The target is the ligand binding domain-containing protein of an MmyB-like transcription regulator from Actinomycetes, possibly just one domain of it: MLLDHAFDMLAWKPEMSRLLLDFDTVPDAPRNVMALCLLTPRFRDFYLDRERIMRIAVADLRAAWAAHPADAALAGLVRDLSRSPEFTRLWDLRDVRVNGRGRKPLRHPGVGQLAVDYEVLNPLQKPGLRLVVYPAADAASQSALDESARSLPAVPADGDLGETAGGAVQQRGRGAA

The starting design is a 78-residue minibinder: SNEFLKKYGFDEPLPETYEEFLEKVNEAFNKLIEELEKIKKKYPGDKKVKEYIIGKLLYFALQVGVHLSELRNKLANQ

Computed backbone of the complex, before any changes:
């Protein structure tokens, strides 16, 4: 999953749609991971360790907010989240954490209980860009996700463009550097 | 595939620790971003180039996830 500096969802693979939400079936859902987690009723019972996970998420938002003091998107996001008493309580802890890594035990509506490991990559060249990786935490969780792939519609996997098109373009692009 | 990550310096064998894995992944990611930025500069505003860049980033994330799962299985058997 690809996020910007304000946690807006820029792009994702079908695996992420199976884990979180198929936006084609819920077009009014916010395409922001903080708003999904904190404001969307479907995700209230999704996180089995909700207090810890939301505390880390809010701390990550505070770190991003502090790093971009004039950013209107982050200021707007904080304002929108402030209608949640849960958010306001966690925000008032004044915790700061960059990239809230860790295991997230989940209650998935289609699959049941599983766990994923949350990892975030930030490139040195674009430190606001977030590449989120959500591997299954164990073999049982992976099997549950693989079985769900046969029953849930997924966004078409156009992300393999890189293997075919990238090879030819990259060979010519190297010459230009 | 494994050839994709090899291009960015992420080769077998898998690292022995989670910290070493993240270091190698971050190095590979920075190389990928450098390459994609050169392409973006060459074709500013091109929609097909933007889709290509997004596709490469999402494919990189998928491959990292596969190798992370392999490392966890390796460590769990120790």
């Amino acid at each position: 999953m690809l996020l910007d500096h304000a946690f807006d969802m820029l792009a994702w693979k079908p695996e992420m749609s199976r884990l979180l939400l198929d936006f084609d079936t819920v077009p009014d859902a916010p395409r922001n991971v903080m708003a999904l987690c904190l404001l969307t009723p479907r995700f209230r019972d999704f996180y089995l360790d909700r207090e810890r996970i939301m505390r880390i998420a809010v701390a990550d938002l505070r770190a991003a907010w502090a790093a971009h003091p004039a950013d209107a998107a982050l200021a707007g996001l904080v304002r929108d989240l402030s209608r949640s008493p849960e958010f306001t309580r966690l925000w008032d802890l004044r915790d700061v954490r960059v990239n809230g890594r860790g295991r997230k035990p989940l209650r998935h509506p289609g699959v049941g209980q599983l766990a994923v490991d949350y990892e975030v990559l930030n490139p040195l060249q674009k430190p606001g860009l977030r590449l989120v990786v959500y591997p299954a935490a164990d073999a049982a969780s992976q099997s549950a996700l693989d079985e769900s792939a046969r029953s849930l519609p997924a966004v078409p996997a156009d992300g393999d463009l890189g293997e075919t098109a990238g090879g030819a373009v990259q060979q010519r692009g190297r010459g230009a550097a | 595939s494994n050839e994709f990550l090899k291009k960015y310096g992420f080769d077998e064998p898998l690292p022995e620790t989670y910290e070493e894995f993240l270091e190698k992944v971050n190095e590979a990611f920075n190389k990928l971003i450098e390459e994609l930025e050169k392409i973006k500069k060459k074709y500013p505003g091109d929609k097909k180039v933007k889709e290509y860049i997004i596709g490469k980033l999402l494919y990189f994330a998928l491959q990292v996830g596969v190798h992370l799962s392999e490392l966890r299985n390796k460590l769990a058997n120790q």

Helices 2 and 3 of the binder lie across the target's strands and loops. Binder V25, F29, F60, A61 and V64 cover a hydrophobic patch formed by target L121, L131 and V133, while binder L57 and L58 sit by the target's N-terminal strands. Binder E37 and R72 form salt bridges with target K126 and D117, respectively. Every structure and outcome here is a prediction, and no binding was measured.

What does L58->F do in helix 3?

Result: The mutation is computed to be strongly unfavorable. The leucine fits against target M1, A11, W12 and K13, and with phenylalanine the binder has no reliable placement. The rigid ring may be too bulky here.

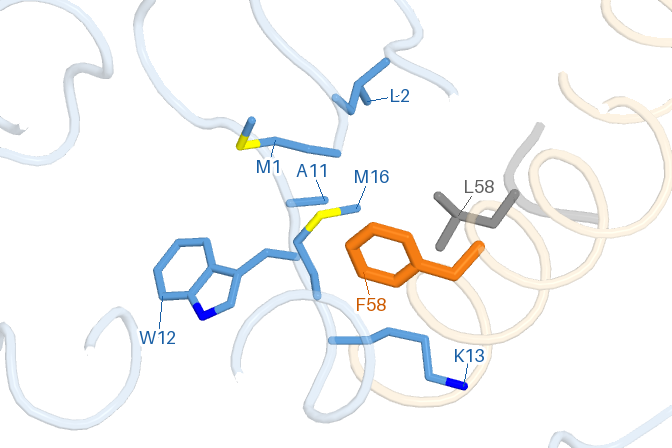
L58->F near target M1, A11, W12 and K13, with the old side chain gray, the new one orange and target residues blue. Only one of the repeated predictions is pictured each time, with dashes for its possible hydrogen bonds; a bond that most other predictions lack is treated as absent in the text.

How does I33->H fare in helix 2?

Result: It is computed to be very unfavorable. Isoleucine rests on target P123 and Q125, whereas the histidine design cannot be docked with confidence. A polar ring probably suits this loop less well than an aliphatic group.

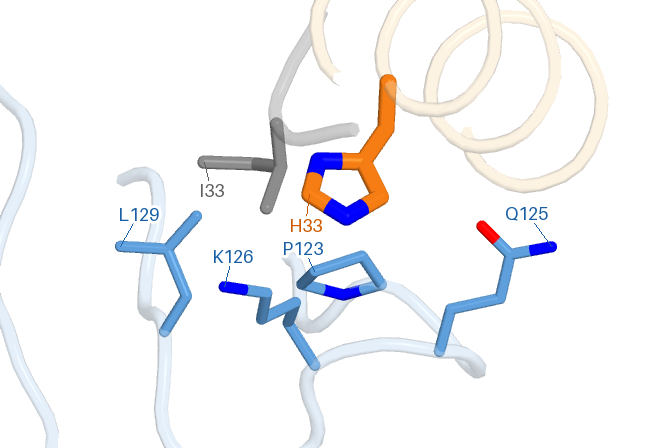
I33->H beside target P123 and Q125.

What if E37->Q removes a negative charge?

Result: This design is computed to be highly unfavorable. Glutamine cannot keep the salt bridge to target K126, and the pose becomes uncertain, suggesting that the charge itself matters.

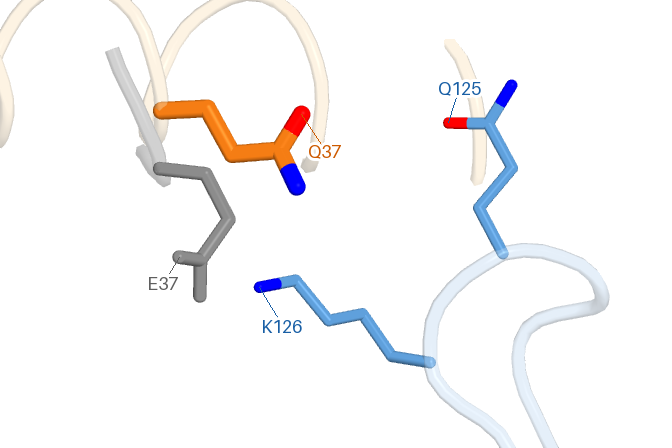
E37->Q with target Q125 and K126.

What comes of A61->G in helix 3?

Result: The change is computed to be strongly favorable, giving a new running best. Alanine presses on target L131, while glycine only grazes L131 and V133. Binder L58 now reaches target L2 and binder V64 reaches target L121, so losing the methyl may let the helix settle closer.

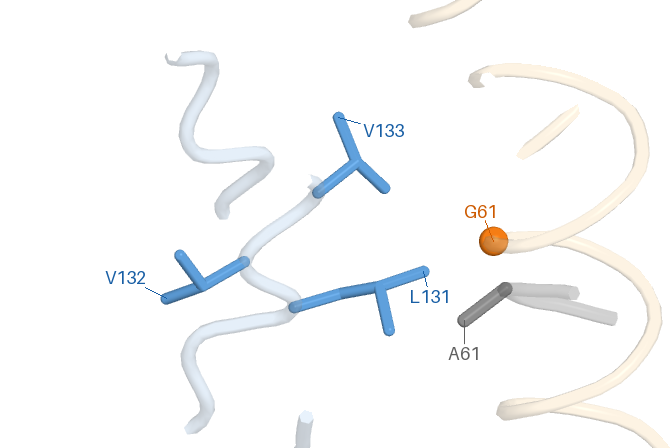
A61->G facing target L131 and V133.

How does N73->A affect the running best?

Result: It is computed to be unfavorable. Asparagine only brushes target R103, A137 and D138, and alanine makes no lasting contact. Binder L58 also loses target M1, but these small changes do not clearly explain the outcome.

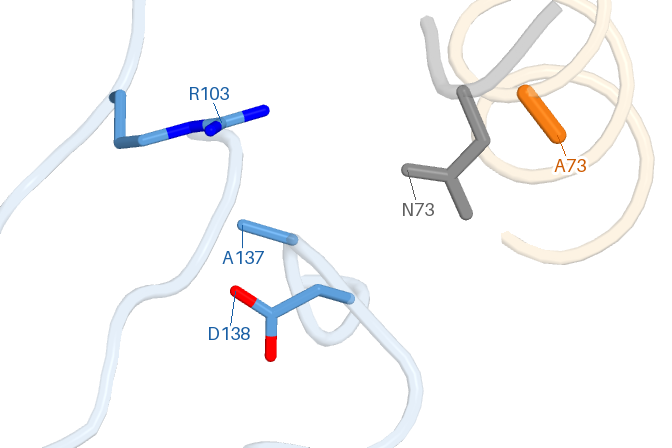
N73->A near target R103, A137 and D138.

What about E37->F, D46->N and G61->M together?

Result: The set is computed to be very unfavorable, and no dependable pose emerges. It removes the salt bridge to target K126 and adds bulk facing target L131, either of which could hurt. Binder D46, in a loop, has no steady contact to lose.

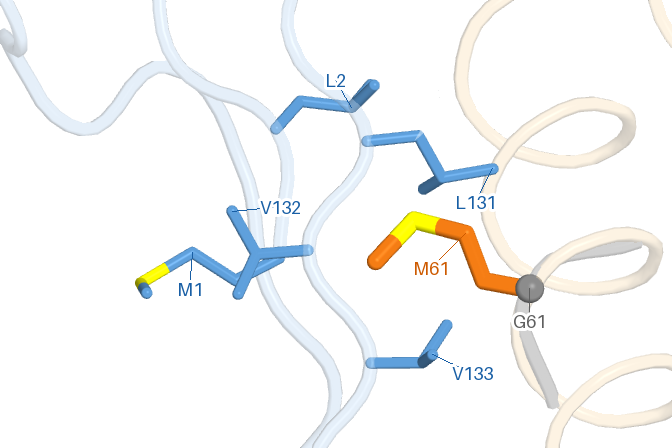
G61->M overlaid on the earlier pose, by target L131 and V133.

What happens with F21->Y, N26->Q and I33->V?

Result: This combination is computed to be favorable and becomes the running best. Binder N26 only skims target L121, but the longer Q26 hydrogen-bonds to the backbone of target N122. Valine keeps the contacts with target P123 and Q125, and binder position 21 stays off the interface. The pose shifts and sheds some packing elsewhere. The new hydrogen bond may contribute, though no mutation is isolated.

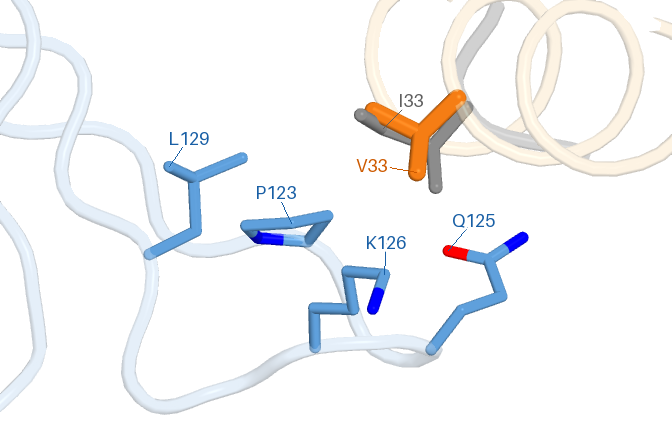
I33->V against target P123 and Q125.

How do F29->L, L62->D and R72->K compare with that?

Result: They are computed to be about neutral, so the running best stands. Binder L29 keeps target L121 and P123 but gives up N122 and L131. The aspartate adds a salt bridge to target K13, and the lysine preserves the one to target D117. Gains and losses may cancel.

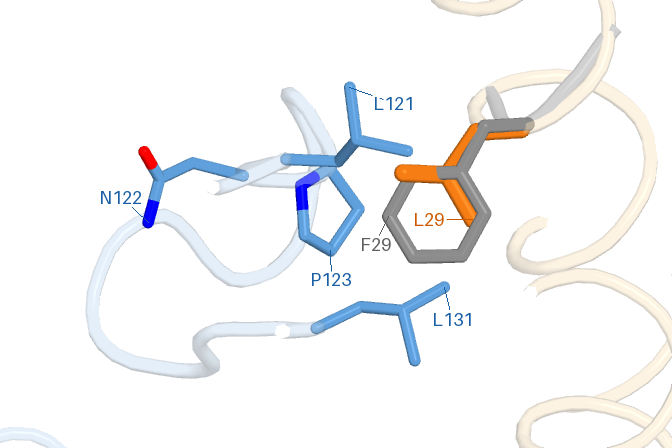
F29->L among target L121, N122, P123 and L131.

What follows from L58->A, G61->A and L68->V?

Result: The design is computed to be unfavorable. Binder A58 abandons the target's N-terminal strands and touches V169, A61 restores the methyl near target L131, and V68 trades target E119 for V133. The pose shifts, and binder Y18 loses its hydrogen bond to target E119. The cost could be shared among them.

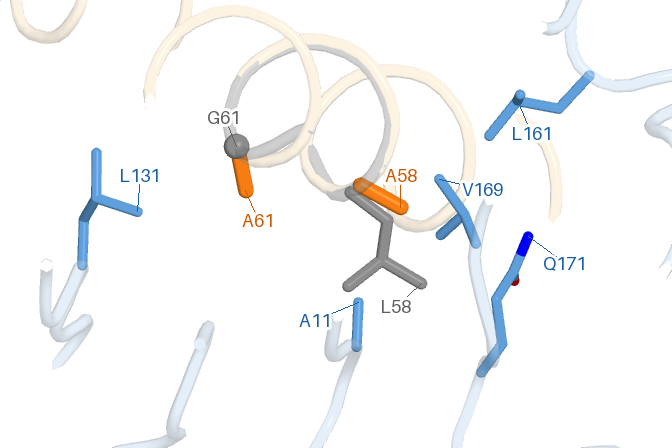
L58->A and G61->A with target A11, L131 and V169.

And F29->S, V33->H and N73->V?

Result: Together they are computed to be highly unfavorable, leaving the binder's position unresolved. Serine removes the ring covering target L121, P123 and L131, and histidine at binder position 33 has already fared badly alone. Binder N73 has only glancing contacts with target D138 and A139 to lose.

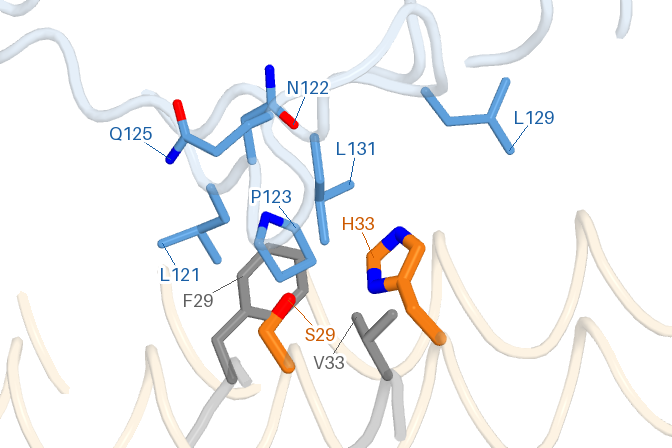
F29->S and V33->H near target L121, P123 and Q125.

What is the effect of L57->S alone?

Result: It is computed to be strongly unfavorable. Serine still touches target L2, though binder F29 loses target N122. A small polar group presumably buries the target's leucine much less effectively.

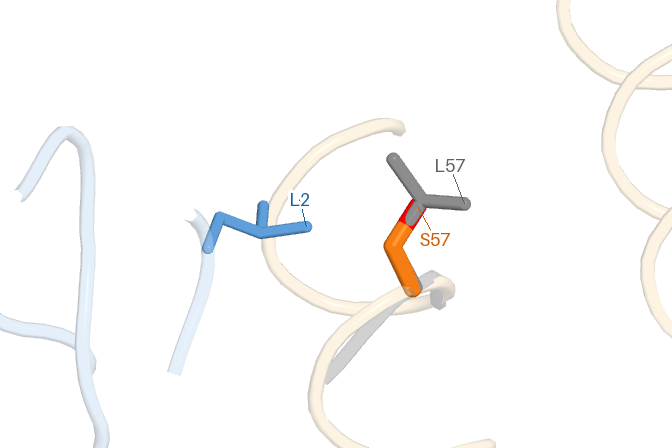
L57->S next to target L2.

Where do L22->N, F29->Y and R72->S lead?

Result: The outcome is computed to be very unfavorable. In a shifted pose, binder position 22 moves from target E119 to R101, and the tyrosine hydrogen-bonds to the backbone of target L129 but leaves P123. Serine replaces the salt bridge with hydrogen bonds to target R103 and D117. Binder Y18 and N30 lose their hydrogen bonds to target E119 and L124, and the new bonds apparently do not compensate.

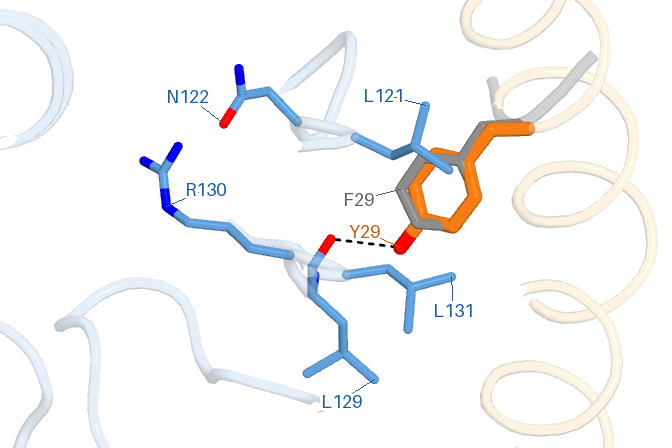
F29->Y with target L121, L129 and L131.

What do E37->Q, G61->K and S69->D bring?

Result: This trio is computed to be highly unfavorable, with no trustworthy pose. The charge paired with target K126 is gone again, and lysine probably crowds hydrophobic target L131 and V133. The aspartate's role, where serine lightly touches target P135, A136 and Q142, is unclear.

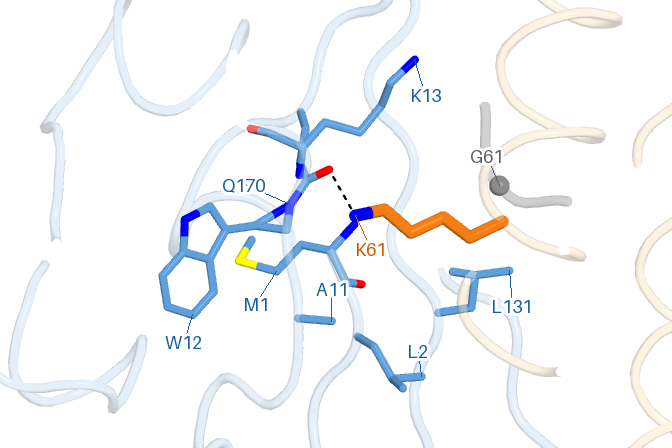
G61->K near target M1, L2 and L131.

What does L62->D do by itself?

Result: Its effect is computed to be roughly neutral, and it is not kept. Leucine has no steady contact, while aspartate forms a salt bridge with target K13. The like charge of nearby target E15 may offset that gain.

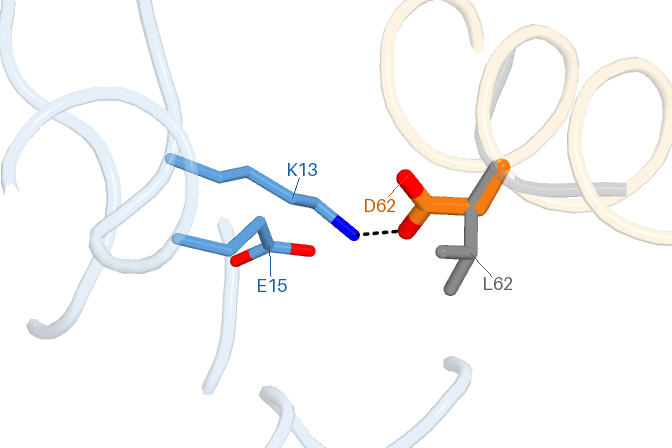
L62->D beside target K13 and E15.

What if F29->L and L62->D come with G65->A?

Result: The design is computed to be favorable, and all three mutations enter the running best. Binder L29 again holds target L121 and P123, and D62 pairs with target K13. Alanine, like glycine, only grazes target V133 and P135. Binder V64 regains target L121, while binder L22 loses target E119. Unlike the earlier neutral trio, this design has A65 and retains R72. Alanine may steady the helix, but the two differences are not separated.

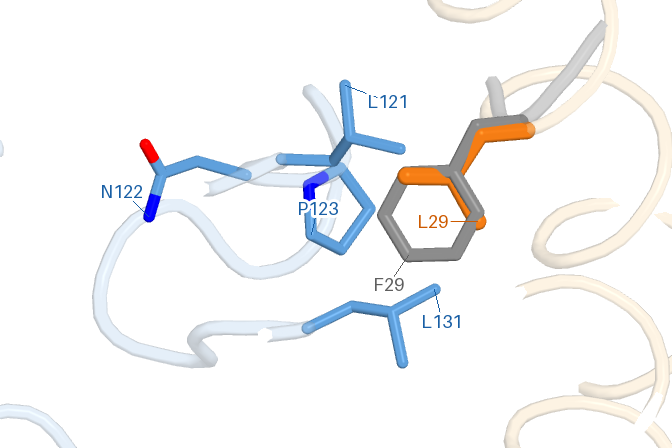
F29->L over target L121 and P123.

How do Q26->E, L29->K and L57->K turn out?

Result: They are computed to be strongly unfavorable, and the complex is no longer confidently predicted. Lysines replace the leucines that meet target L121, P123 and L2, where burying charge is likely costly. Glutamate also lacks the amide of the glutamine that bonds to the backbone of target N122.

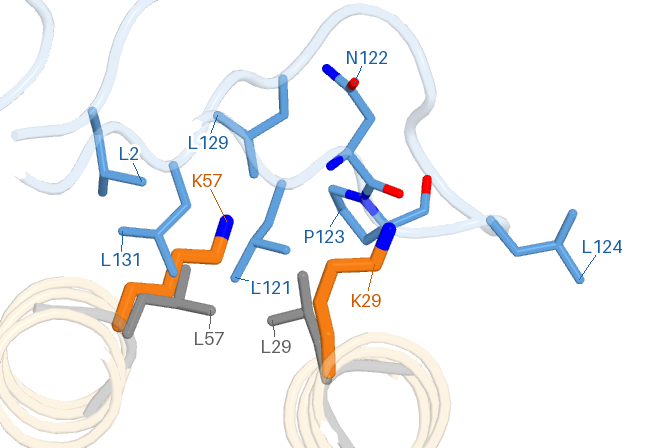
L29->K and L57->K overlaid on the earlier pose, by target L2, L121 and P123.

What about V33->T, L58->E and R72->I?

Result: This set is computed to be unfavorable. The pose shifts, threonine keeps target P123 but loses Q125, and glutamate retains only target A11 and K13 from the leucine's broad footprint. Isoleucine touches target D117 and A137 without a salt bridge. Any of these losses could contribute.

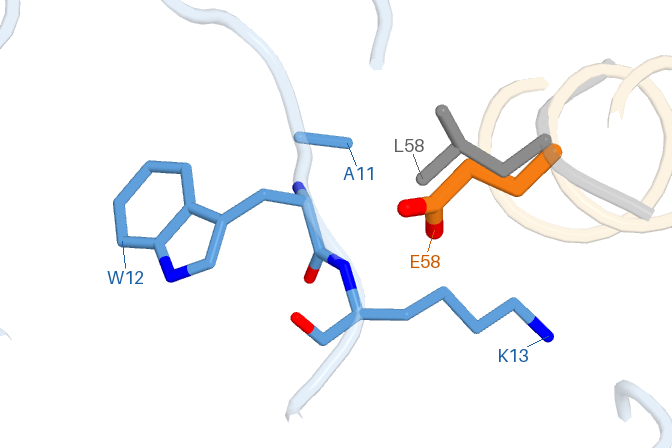
L58->E with target A11, W12 and K13.

The best design overall carries F21->Y, N26->Q, F29->L, I33->V, A61->G, L62->D and G65->A. It has a confidently predicted interface and is computed to be far more favorable than the start: SNEFLKKYGFDEPLPETYEEYLEKVQEALNKLVEELEKIKKKYPGDKKVKEYIIGKLLYFGDQVAVHLSELRNKLANQ

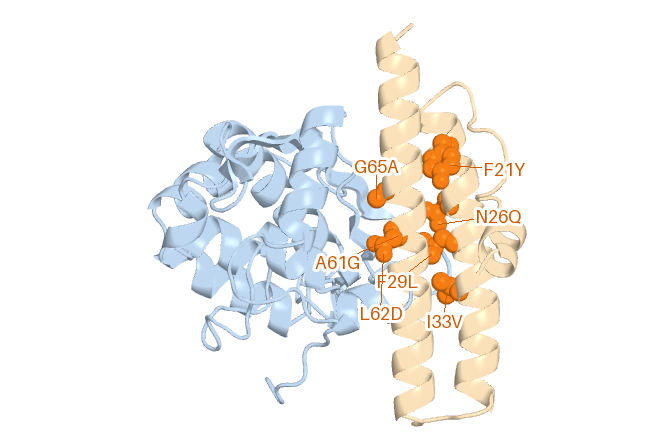
The final complex, with the target pale blue, the binder pale orange and side chains that differ from the start as orange spheres.

What does this target want from a binder?

The predictions favor a hydrophobic center of moderately sized side chains. Binder V25, L29, V33, F60 and V64 cover target L121, P123 and L131, and binder leucines 57 and 58 meet the target's N-terminal strands. Glycine is preferred at binder position 61, where even a methyl group is computed to be costly.

Around that center, they favor a negative charge at binder position 37 for target K126. The best design also pairs binder R72 with target D117 and uses the amides of binder Q26 and N30 to hydrogen-bond to the target's loop backbone. The salt bridge from binder D62 to target K13 is tolerated but adds little alone.

The predictions argue against phenylalanine at binder position 58, histidine at 33, serine at 57, alanine at 73 and loss of the charge at 37. Designs with several mutations also suggest avoiding bulk at 61, polar or charged side chains at 29, and a small or charged replacement for L58.